# A helical minibinder on a MerR family regulator

A proline sits where a short strand of the target turns into a loop, offering its ring to any flat side chain that comes near. Beside it lies a largely nonpolar surface with arginines at either end. The target is a MerR family transcriptional regulator from Actinomycetes, and the binder is a helical protein of 63 residues.

Target sequence: MRIGDVADKTGVSRRLLRYYEEQGLLRPTRLPNGYRQYSESDVVAVRHIRALLAAGLPTSVIAQLLHCVHDDGEQLVPSACPGMINHLRRERDRITDAITQLQGSQRALDAWLTSLAT

Starting binder: NFLEEKVEAARRAIDALEERLERVGGGPEGDAIREKLDQQKLAYEFLRSFARFMEEQERRQSQ

In silico complex, binder last:
């Protein structure tokens, strides 16, 4: 189906569908003439992307989750994906390290403020 | 536990929307609430299934 058919089925604008593709959330097949061809799996994916954005997830997280799913005909379901657990653990560790650094800077500022007040 | 936090947030949003829908009922306001409810339910089911999948993968790796 074409981009207009997906927009009609999902209520998502053509502009937003192109944005999803740019963000790596959709990967439509290219026909020999260069036109995008979408599948029913893409319609299911668009519905999930819209719902996950409405739930407050950033596009980068949604892209990671969608990398390791398959379409069972009605829903996207998780599937084994090499390195997904390790990737998520590394991202959590990077966030933890950033928090630790900010806390260290906060403690340094507190110490300086204390010494200046005396 | 980012996924678990998002699962619980979606569940709370579902509960709040269901209570509001019960008060509002039908009409345009009720229809808008139903659309938001459908979106939150889809997100909840997906995130919950993903969280369960990740927990199962960790359990298997612990054996």
């Amino acid at each position: 189906m074409r981009i207009g058919d997906v927009a009609d089925k999902t209520g998502v604008s053509r502009r937003l569908l192109r944005y999803y593709e740019e963000q790596g959330l959709l990967r439509p097949t290219r026909l020999p003439n260069g036109y995008r061809q979408y599948s029913e799996s893409d319609v299911v994916a668009v519905r999930h992307i819209r719902a996950l954005l409405a739930a407050g997830l950033p596009t980068s997280v949604i892209a990671q989750l969608l990398h390791c799913v398959h379409d069972d005909g009605e829903q996207l379901v998780p599937s084994a994906c090499p390195g997904m657990i390790n990737h998520l653990r590394r991202e959590r560790d990077r966030i933890t390290d950033a928090i630790t650094q900010l806390q260290g800077s906060q403690r340094a500022l507190d110490a300086w403020l204390t010494s200046l007040a005396t | 536990n980012f996924l678990e936090e998002k699962v619980e947030a979606a569940r709370r949003a579902i509960d709040a929307l269901e209570e509001r829908l019960e008060r509002v009922g039908g009409g345009p306001e009720g229809d808008a609430i139903r659309e938001k409810l459908d979106q939150q339910k889809l997100a909840y089911e997906f995130l919950r299934s993903f969280a369960r999948f990740m927990e199962e993968q960790e359990r298997r790796q612990s054996q």

All structures and outcomes here are computed predictions, and none has been tested at the bench.

The binder's second helix runs along the site, from a salt bridge with the target's Arg50, past that proline, Pro78, to the helix bearing Ile85. Its first helix touches the target's Leu57 and Val61. Every edit is in the binder, and each candidate is compared with the parent, the best design up to that point.

## The face of the second helix

The first candidate combines Q39D and Q40E. The binder's Gln39 rests on the target's Ala51, while Gln40 grazes Ala54 and Ala55. Predicted binding is far weaker, and no reliable pose emerges. Two carboxylates beside a patch of alanines would probably shed water with little in return.

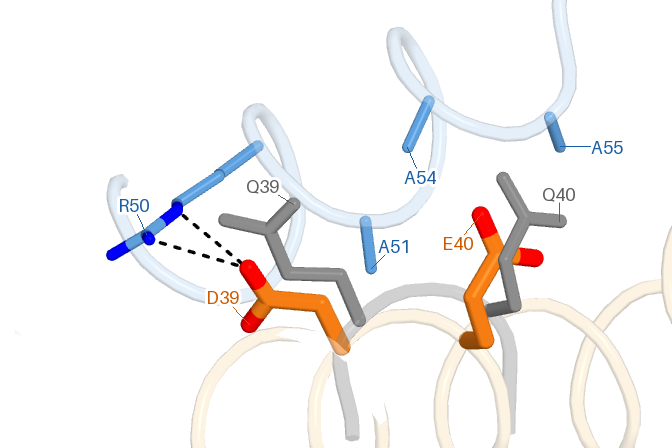
Q39D and Q40E near the target's Arg50, Ala51, Ala54 and Ala55, with old side chains gray, new ones orange and target residues blue. Throughout, dashed lines are the polar contacts of just the one model drawn; the text counts only contacts that most of the models share.

F50L alters a ring that lies against the target's Leu65, Val69, Pro78 and Met84. This candidate is much inferior by the score and cannot be placed with confidence. Leucine is still hydrophobic, but its short, forked shape may fail to span those four residues.

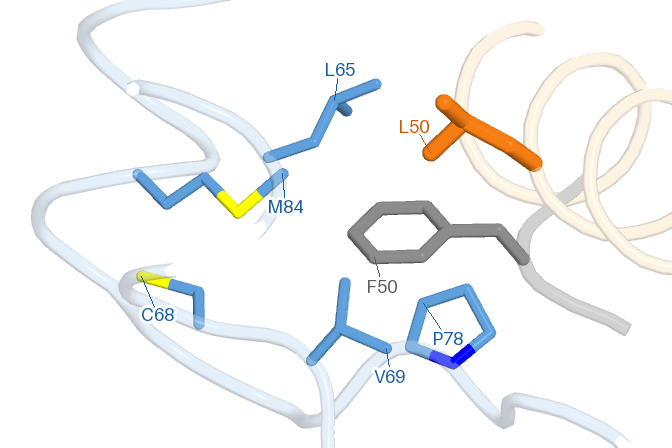
F50L among the target's Leu65, Val69, Pro78 and Met84.

Next, Q39I is paired with F53Y. Gln39 touches the target's Ala51, and Phe53 covers its Pro78, Ser79 and Ala80. Again predicted binding is much weaker, with the docking left uncertain. Isoleucine's branch near the backbone or tyrosine's hydroxyl could be responsible, and the two cannot be separated.

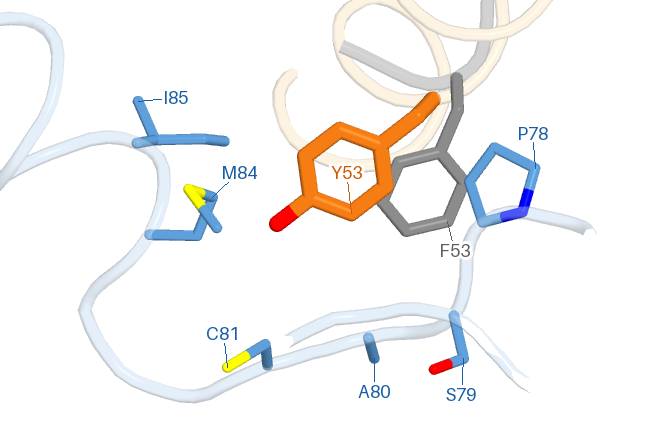
F53Y, laid onto the parent's pose, by the target's Pro78, Ser79 and Ala80.

Q39R, F46W and F50M come together. Besides changing the neighbors of the target's Ala51 and Met84, they replace Phe46, which nestles among its His48, Leu52, Leu65, Val69 and Leu76. The result is far inferior by the score, with no dependable arrangement. Tryptophan may overfill that pocket, or the arginine may be repelled by the target's Arg50, but no single edit can be blamed.

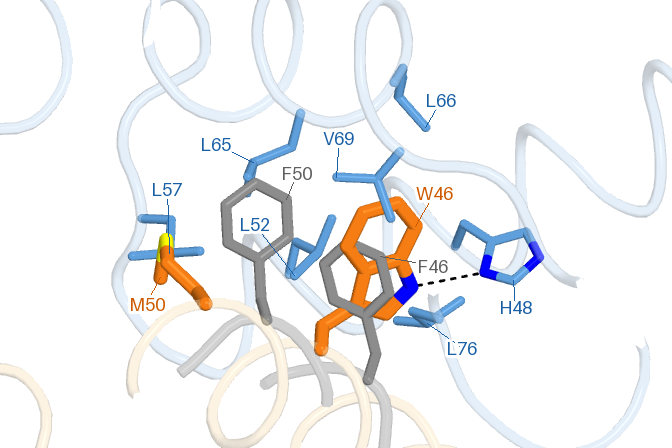
F46W and F50M with the target's His48, Leu52, Leu65, Val69 and Leu76.

L3E changes a residue with no lasting target contact, and its companion F50N replaces the ring between the target's Leu65 and Met84. Predicted binding weakens greatly, and the binder finds no settled position. A small polar amide in a greasy pocket is the likelier cause.

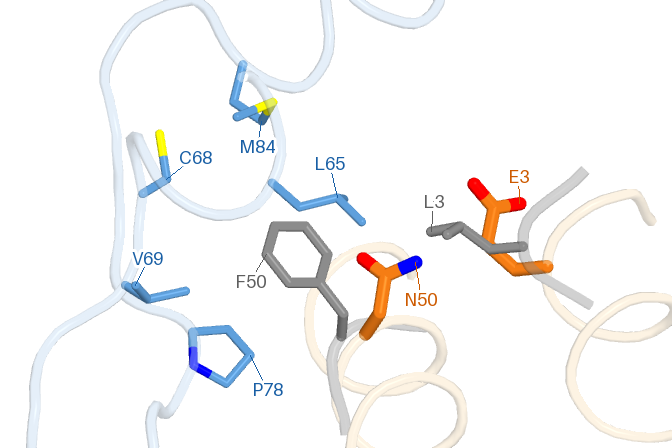
F50N and L3E, laid onto the parent's pose, with the target's Leu65, Val69, Pro78 and Met84.

A43L, L47Q and F50L alter residues that touch, respectively, the target's Ala51, its Leu52 and Leu57, and the pocket by Met84. By the score this candidate is greatly inferior, and its pose is unresolved. F50L does comparable harm alone, so little can be learned about the other two edits.

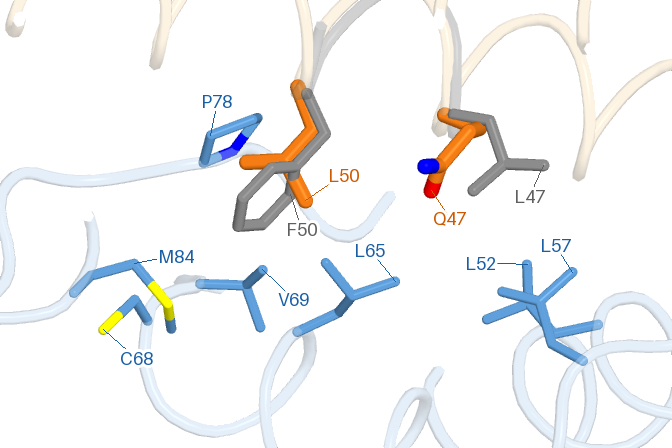
F50L and L47Q, laid onto the parent's pose, near the target's Leu52, Leu57, Leu65 and Met84.

## The rim of the site

E58I replaces a glutamate that only brushes the target's Ile85 and Arg89. Predicted binding is weaker, though the fall is less steep than before, and the pose is uncertain. So light a contact hardly explains this, but the acid may offer a useful attraction to Arg89.

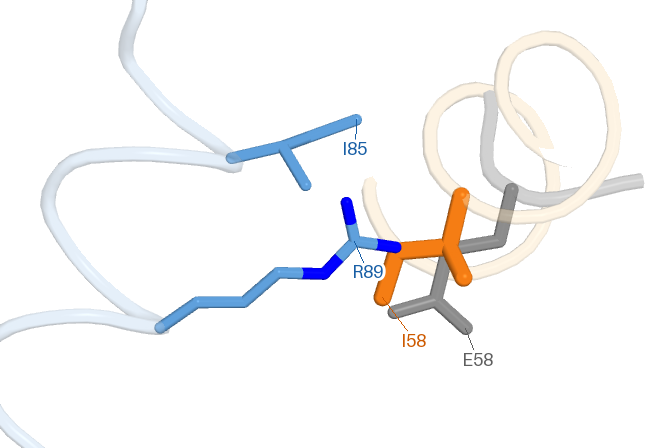
E58I, laid onto the parent's pose, beside the target's Ile85 and Arg89.

K6W arrives with R48K. On the first helix, Lys6 leans on the target's Leu57, whereas the binder's Arg48 has no regular partner. This candidate is superior by the score and becomes the parent, carrying both edits forward. Trp6 covers the target's Leu57, Pro58 and Val61, while Lys48 stays clear. Elsewhere the binder's Phe2 gains the target's Leu88, and Met54 loses its contact with Ile85. The broad indole on a nonpolar rim is the plausible source of the gain, although it is not tested alone.

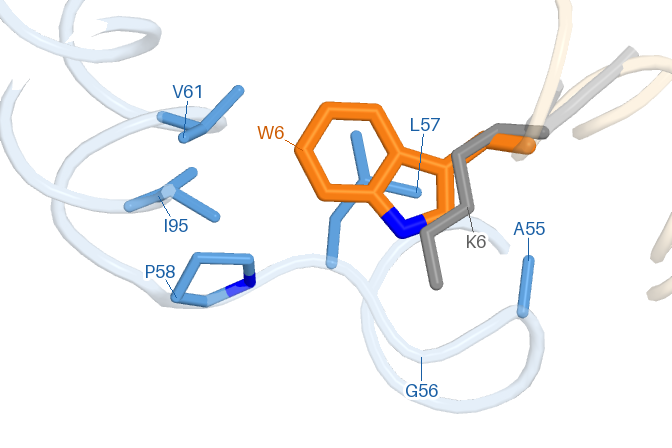
K6W against the target's Leu57, Pro58 and Val61.

Q39L changes a glutamine that now lies on the target's Arg50 and Ala51. Predicted binding is stronger, and the edit is kept. Leu39 holds both contacts and adds the target's Ala54, probably because it suits the alanine methyls and the hydrocarbon stem of the arginine. Aspartate, isoleucine and arginine appeared here only alongside other edits, so their own effects are unknown.

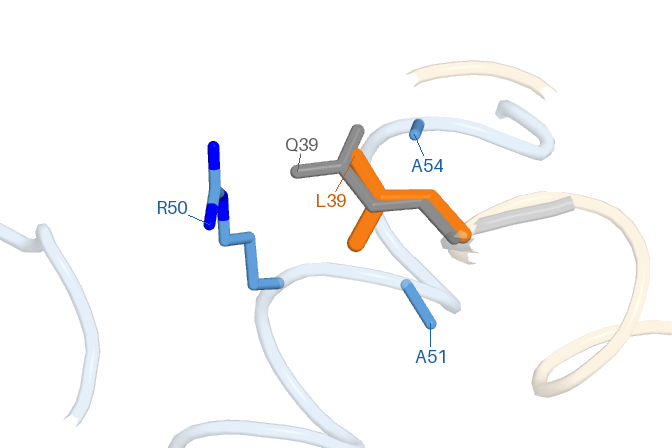
Q39L with the target's Arg50, Ala51 and Ala54.

F2A and E35L act at opposite ends of the site. Phe2 now touches the target's Leu88 and Arg92, and Glu35 forms the salt bridge with its Arg50. The pair proves far inferior by the score, without a trustworthy pose. Losing the ring, the charge or both could account for it.

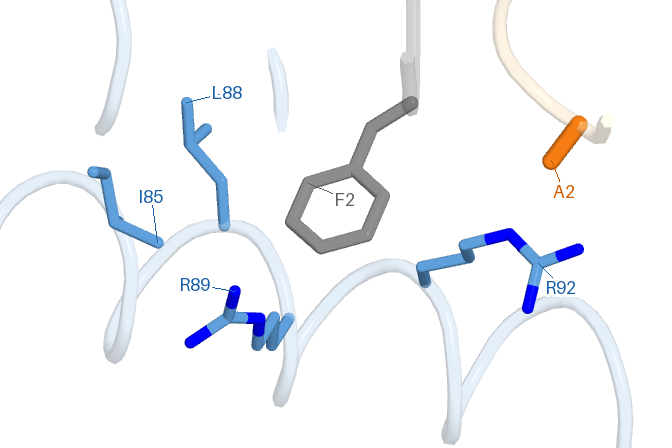
F2A, laid onto the parent's pose, near the target's Leu88 and Arg92.

## The central pockets and the proline loop

E35W and F46V change the partner of the target's Arg50 and the ring enclosed by its His48, Leu52, Leu65, Val69 and Leu76. Much weaker binding is predicted, and no clear docking results. Valine would probably leave a cavity, and tryptophan cannot form the salt bridge.

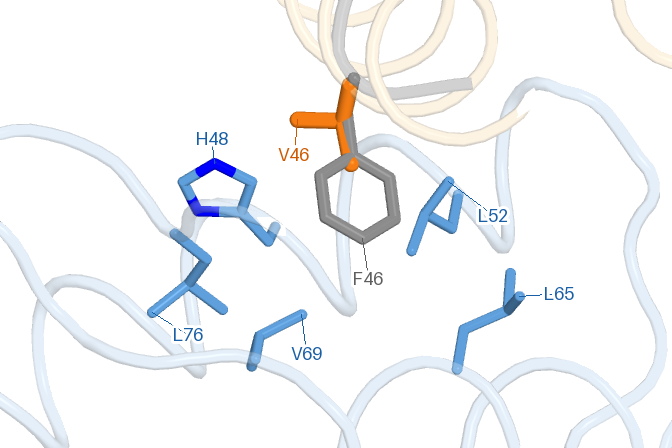
F46V, laid onto the parent's pose, among the target's His48, Leu52, Leu65, Val69 and Leu76.

L42N is combined with F53R. Leu42 lies across the target's Arg47, His48 and Ala51, and Phe53 spans its Pro78, Ser79, Ala80 and Met84. The candidate is far inferior by the score. Asn42 keeps the target's Ala51 and hydrogen-bonds to His48, while Arg53 retains only Pro78. The binder's Ser49 and Met54 pick up contacts, but Phe46 loses the target's Leu65 and Leu76, and a salt bridge that Glu58 has by now formed with Arg89 breaks. One hydrogen bond apparently cannot repay so much lost packing.

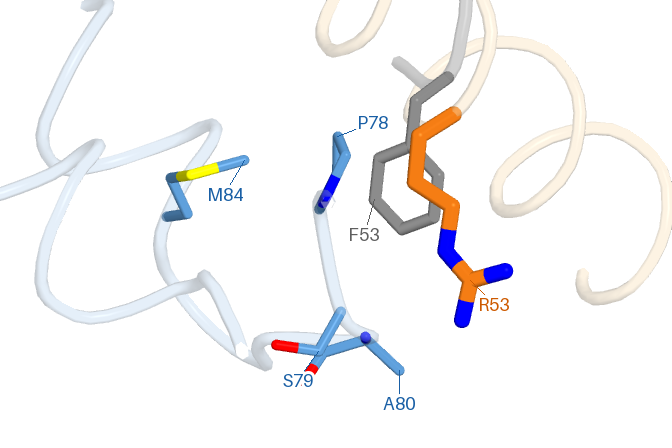
F53R by the target's Pro78, Ser79, Ala80 and Met84.

M54L edits a side chain resting on the target's Leu88. Predicted binding is essentially unchanged, and the parent stays. Leu54 makes the same contact, though Phe53 loses the target's Met84. Either aliphatic residue seems adequate here.

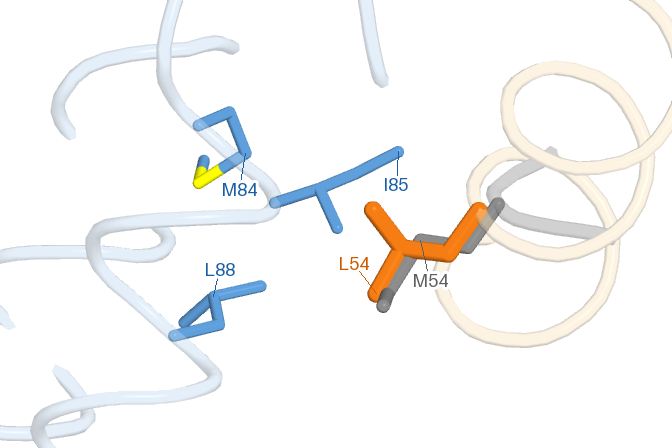
M54L near the target's Met84, Ile85 and Leu88.

A9R, S49M and F50M are tried together. Ala9 makes no consistent contact, Ser49 skims the target's Pro78, and Phe50 sits among its Leu65, Val69, Pro78 and Met84. Stronger binding is predicted, and all three edits pass into the new parent. Arg9 remains off the target, Met49 lies on the target's Val77 and Pro78, and Met50 preserves all four of the ring's contacts. The added packing at 49 may explain the gain, though no edit is isolated. Methionine's length and flexibility may let it fit position 50 where leucine did not, and its success here casts suspicion on its earlier companions, Q39R and F46W.

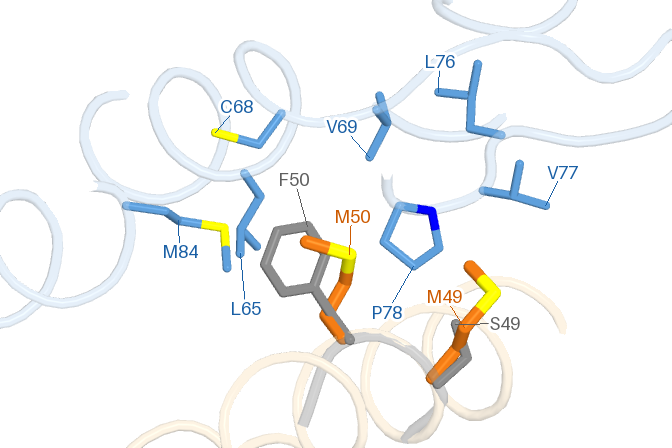
F50M and S49M with the target's Leu65, Val69, Val77, Pro78 and Met84.

The next candidate carries E35W, M49F and E58D. Glu35 pairs with the target's Arg50, Met49 covers its Val77 and Pro78, and Glu58 touches its Ile85 while pairing with Arg89. It is much inferior by the score, and its placement is unreliable. Both salt bridges are plausibly at risk, since one acid is removed and the other shortened.

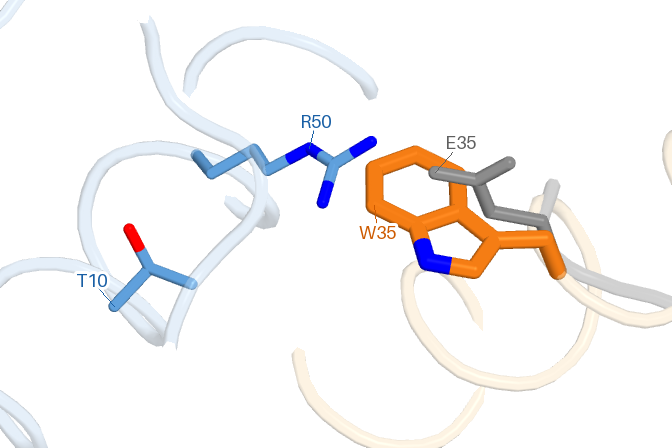
E35W, laid onto the parent's pose, near the target's Thr10 and Arg50.

M50Y returns an aromatic ring to the spot where methionine meets the target's Leu65, Val69, Pro78 and Met84. Predicted binding becomes far weaker, with no convincing pose. Phenylalanine fitted in earlier parents, so the hydroxyl is suspect, as extra length or as an unpartnered polar group.

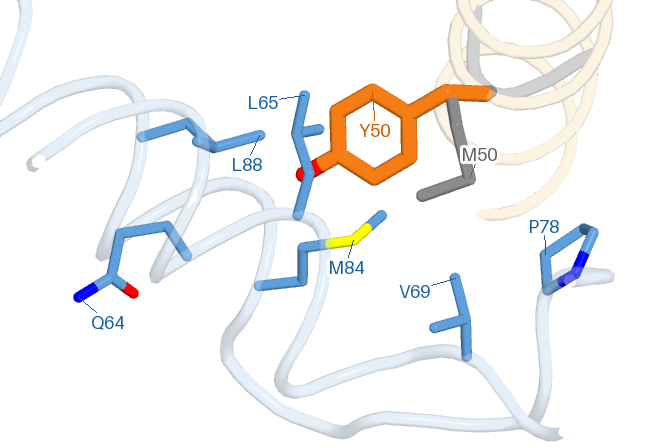
M50Y, laid onto the parent's pose, among the target's Leu65, Val69, Pro78 and Met84.

L42F and F46Y enlarge neighboring residues, one on the target's Arg47, His48 and Ala51, the other in the pocket between its His48 and Leu65. The score rates this candidate far inferior. Phe42 trades the target's Arg47 for Leu76, and Tyr46 loses Leu65. The binder's Met49 shifts from Val77 toward Val69 and Leu76, while Ala43 and Met50 lose the target's Leu52 and Pro78, respectively. The added bulk seems to nudge the helix out of its seat.

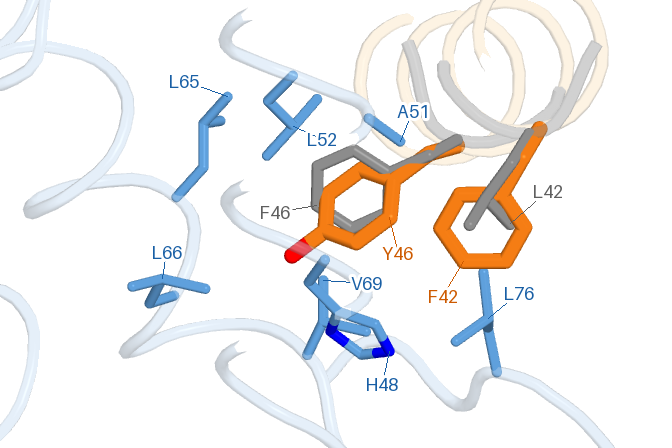
F46Y and L42F with the target's His48, Ala51, Leu52, Leu65 and Leu76.

## Around the target's Leu57

L47R replaces a leucine tucked against the target's Leu52 and Leu57. Binding is predicted to be much weaker, and the complex has no well-defined geometry. A charge between two leucines would probably be buried without a partner.

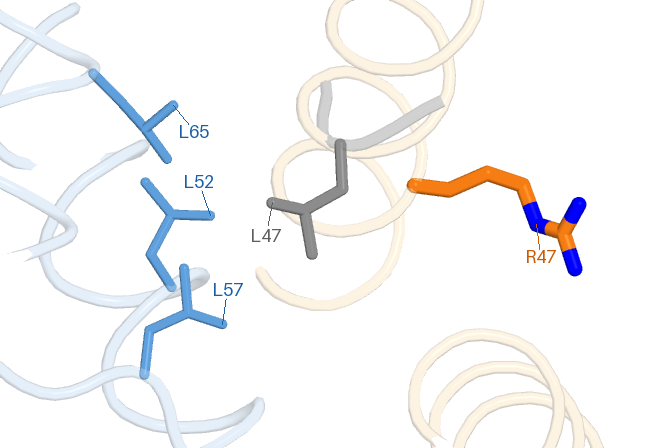
L47R, laid onto the parent's pose, by the target's Leu52, Leu57 and Leu65.

W6Y is paired with R52E. In this parent Trp6 lies on the target's Gly56 and Leu57, and the binder's Arg52 has no stable contact. The two designs are about level by the score, so neither edit is kept. Tyr6 touches only the target's Leu57, and Glu52 stays away from it. A smaller aromatic ring appears to suffice on this rim.

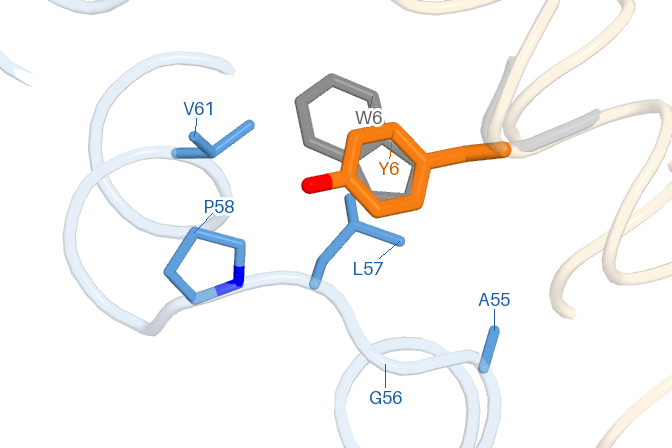
W6Y beside the target's Gly56, Leu57, Pro58 and Val61.

## The whole interface

The best design carries K6W, A9R, Q39L, R48K, S49M and F50M. It is far superior to the start by the score, and its interface is predicted with confidence.

Final binder: NFLEEWVERARRAIDALEERLERVGGGPEGDAIREKLDLQKLAYEFLKMMARFMEEQERRQSQ

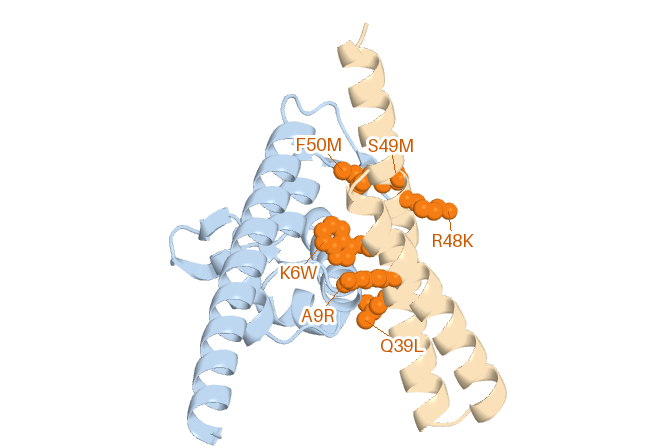
The final complex, with the target pale blue, the binder pale orange and side chains that differ from the start as orange spheres.

The predictions favor a closely fitted nonpolar stripe along the binder's second helix. At its center are Phe46, between the target's His48 and Leu65, Leu47, against its Leu52 and Leu57, and methionine or phenylalanine at 50, reaching its Met84. Leucines at 39 and 42, with Ala43, cover the target's Ala51 and its neighbors. Met49 and Phe53 flank the target's Pro78, and methionine or leucine at 54 meets its Leu88.

At the edges, they favor an aromatic residue at binder position 6 over the target's Leu57, and glutamates at 35 and 58 facing its Arg50 and Arg89, although Glu35 is never edited alone.

The clearest things to avoid are arginine at binder position 47, leucine or tyrosine at 50, and isoleucine at 58. Resizing Phe46 or putting polar groups at 42 and 53 also looks unfavorable, on evidence from combined edits only. Hydrophobicity alone is not enough in these predictions, because the side chain's shape must also match its pocket.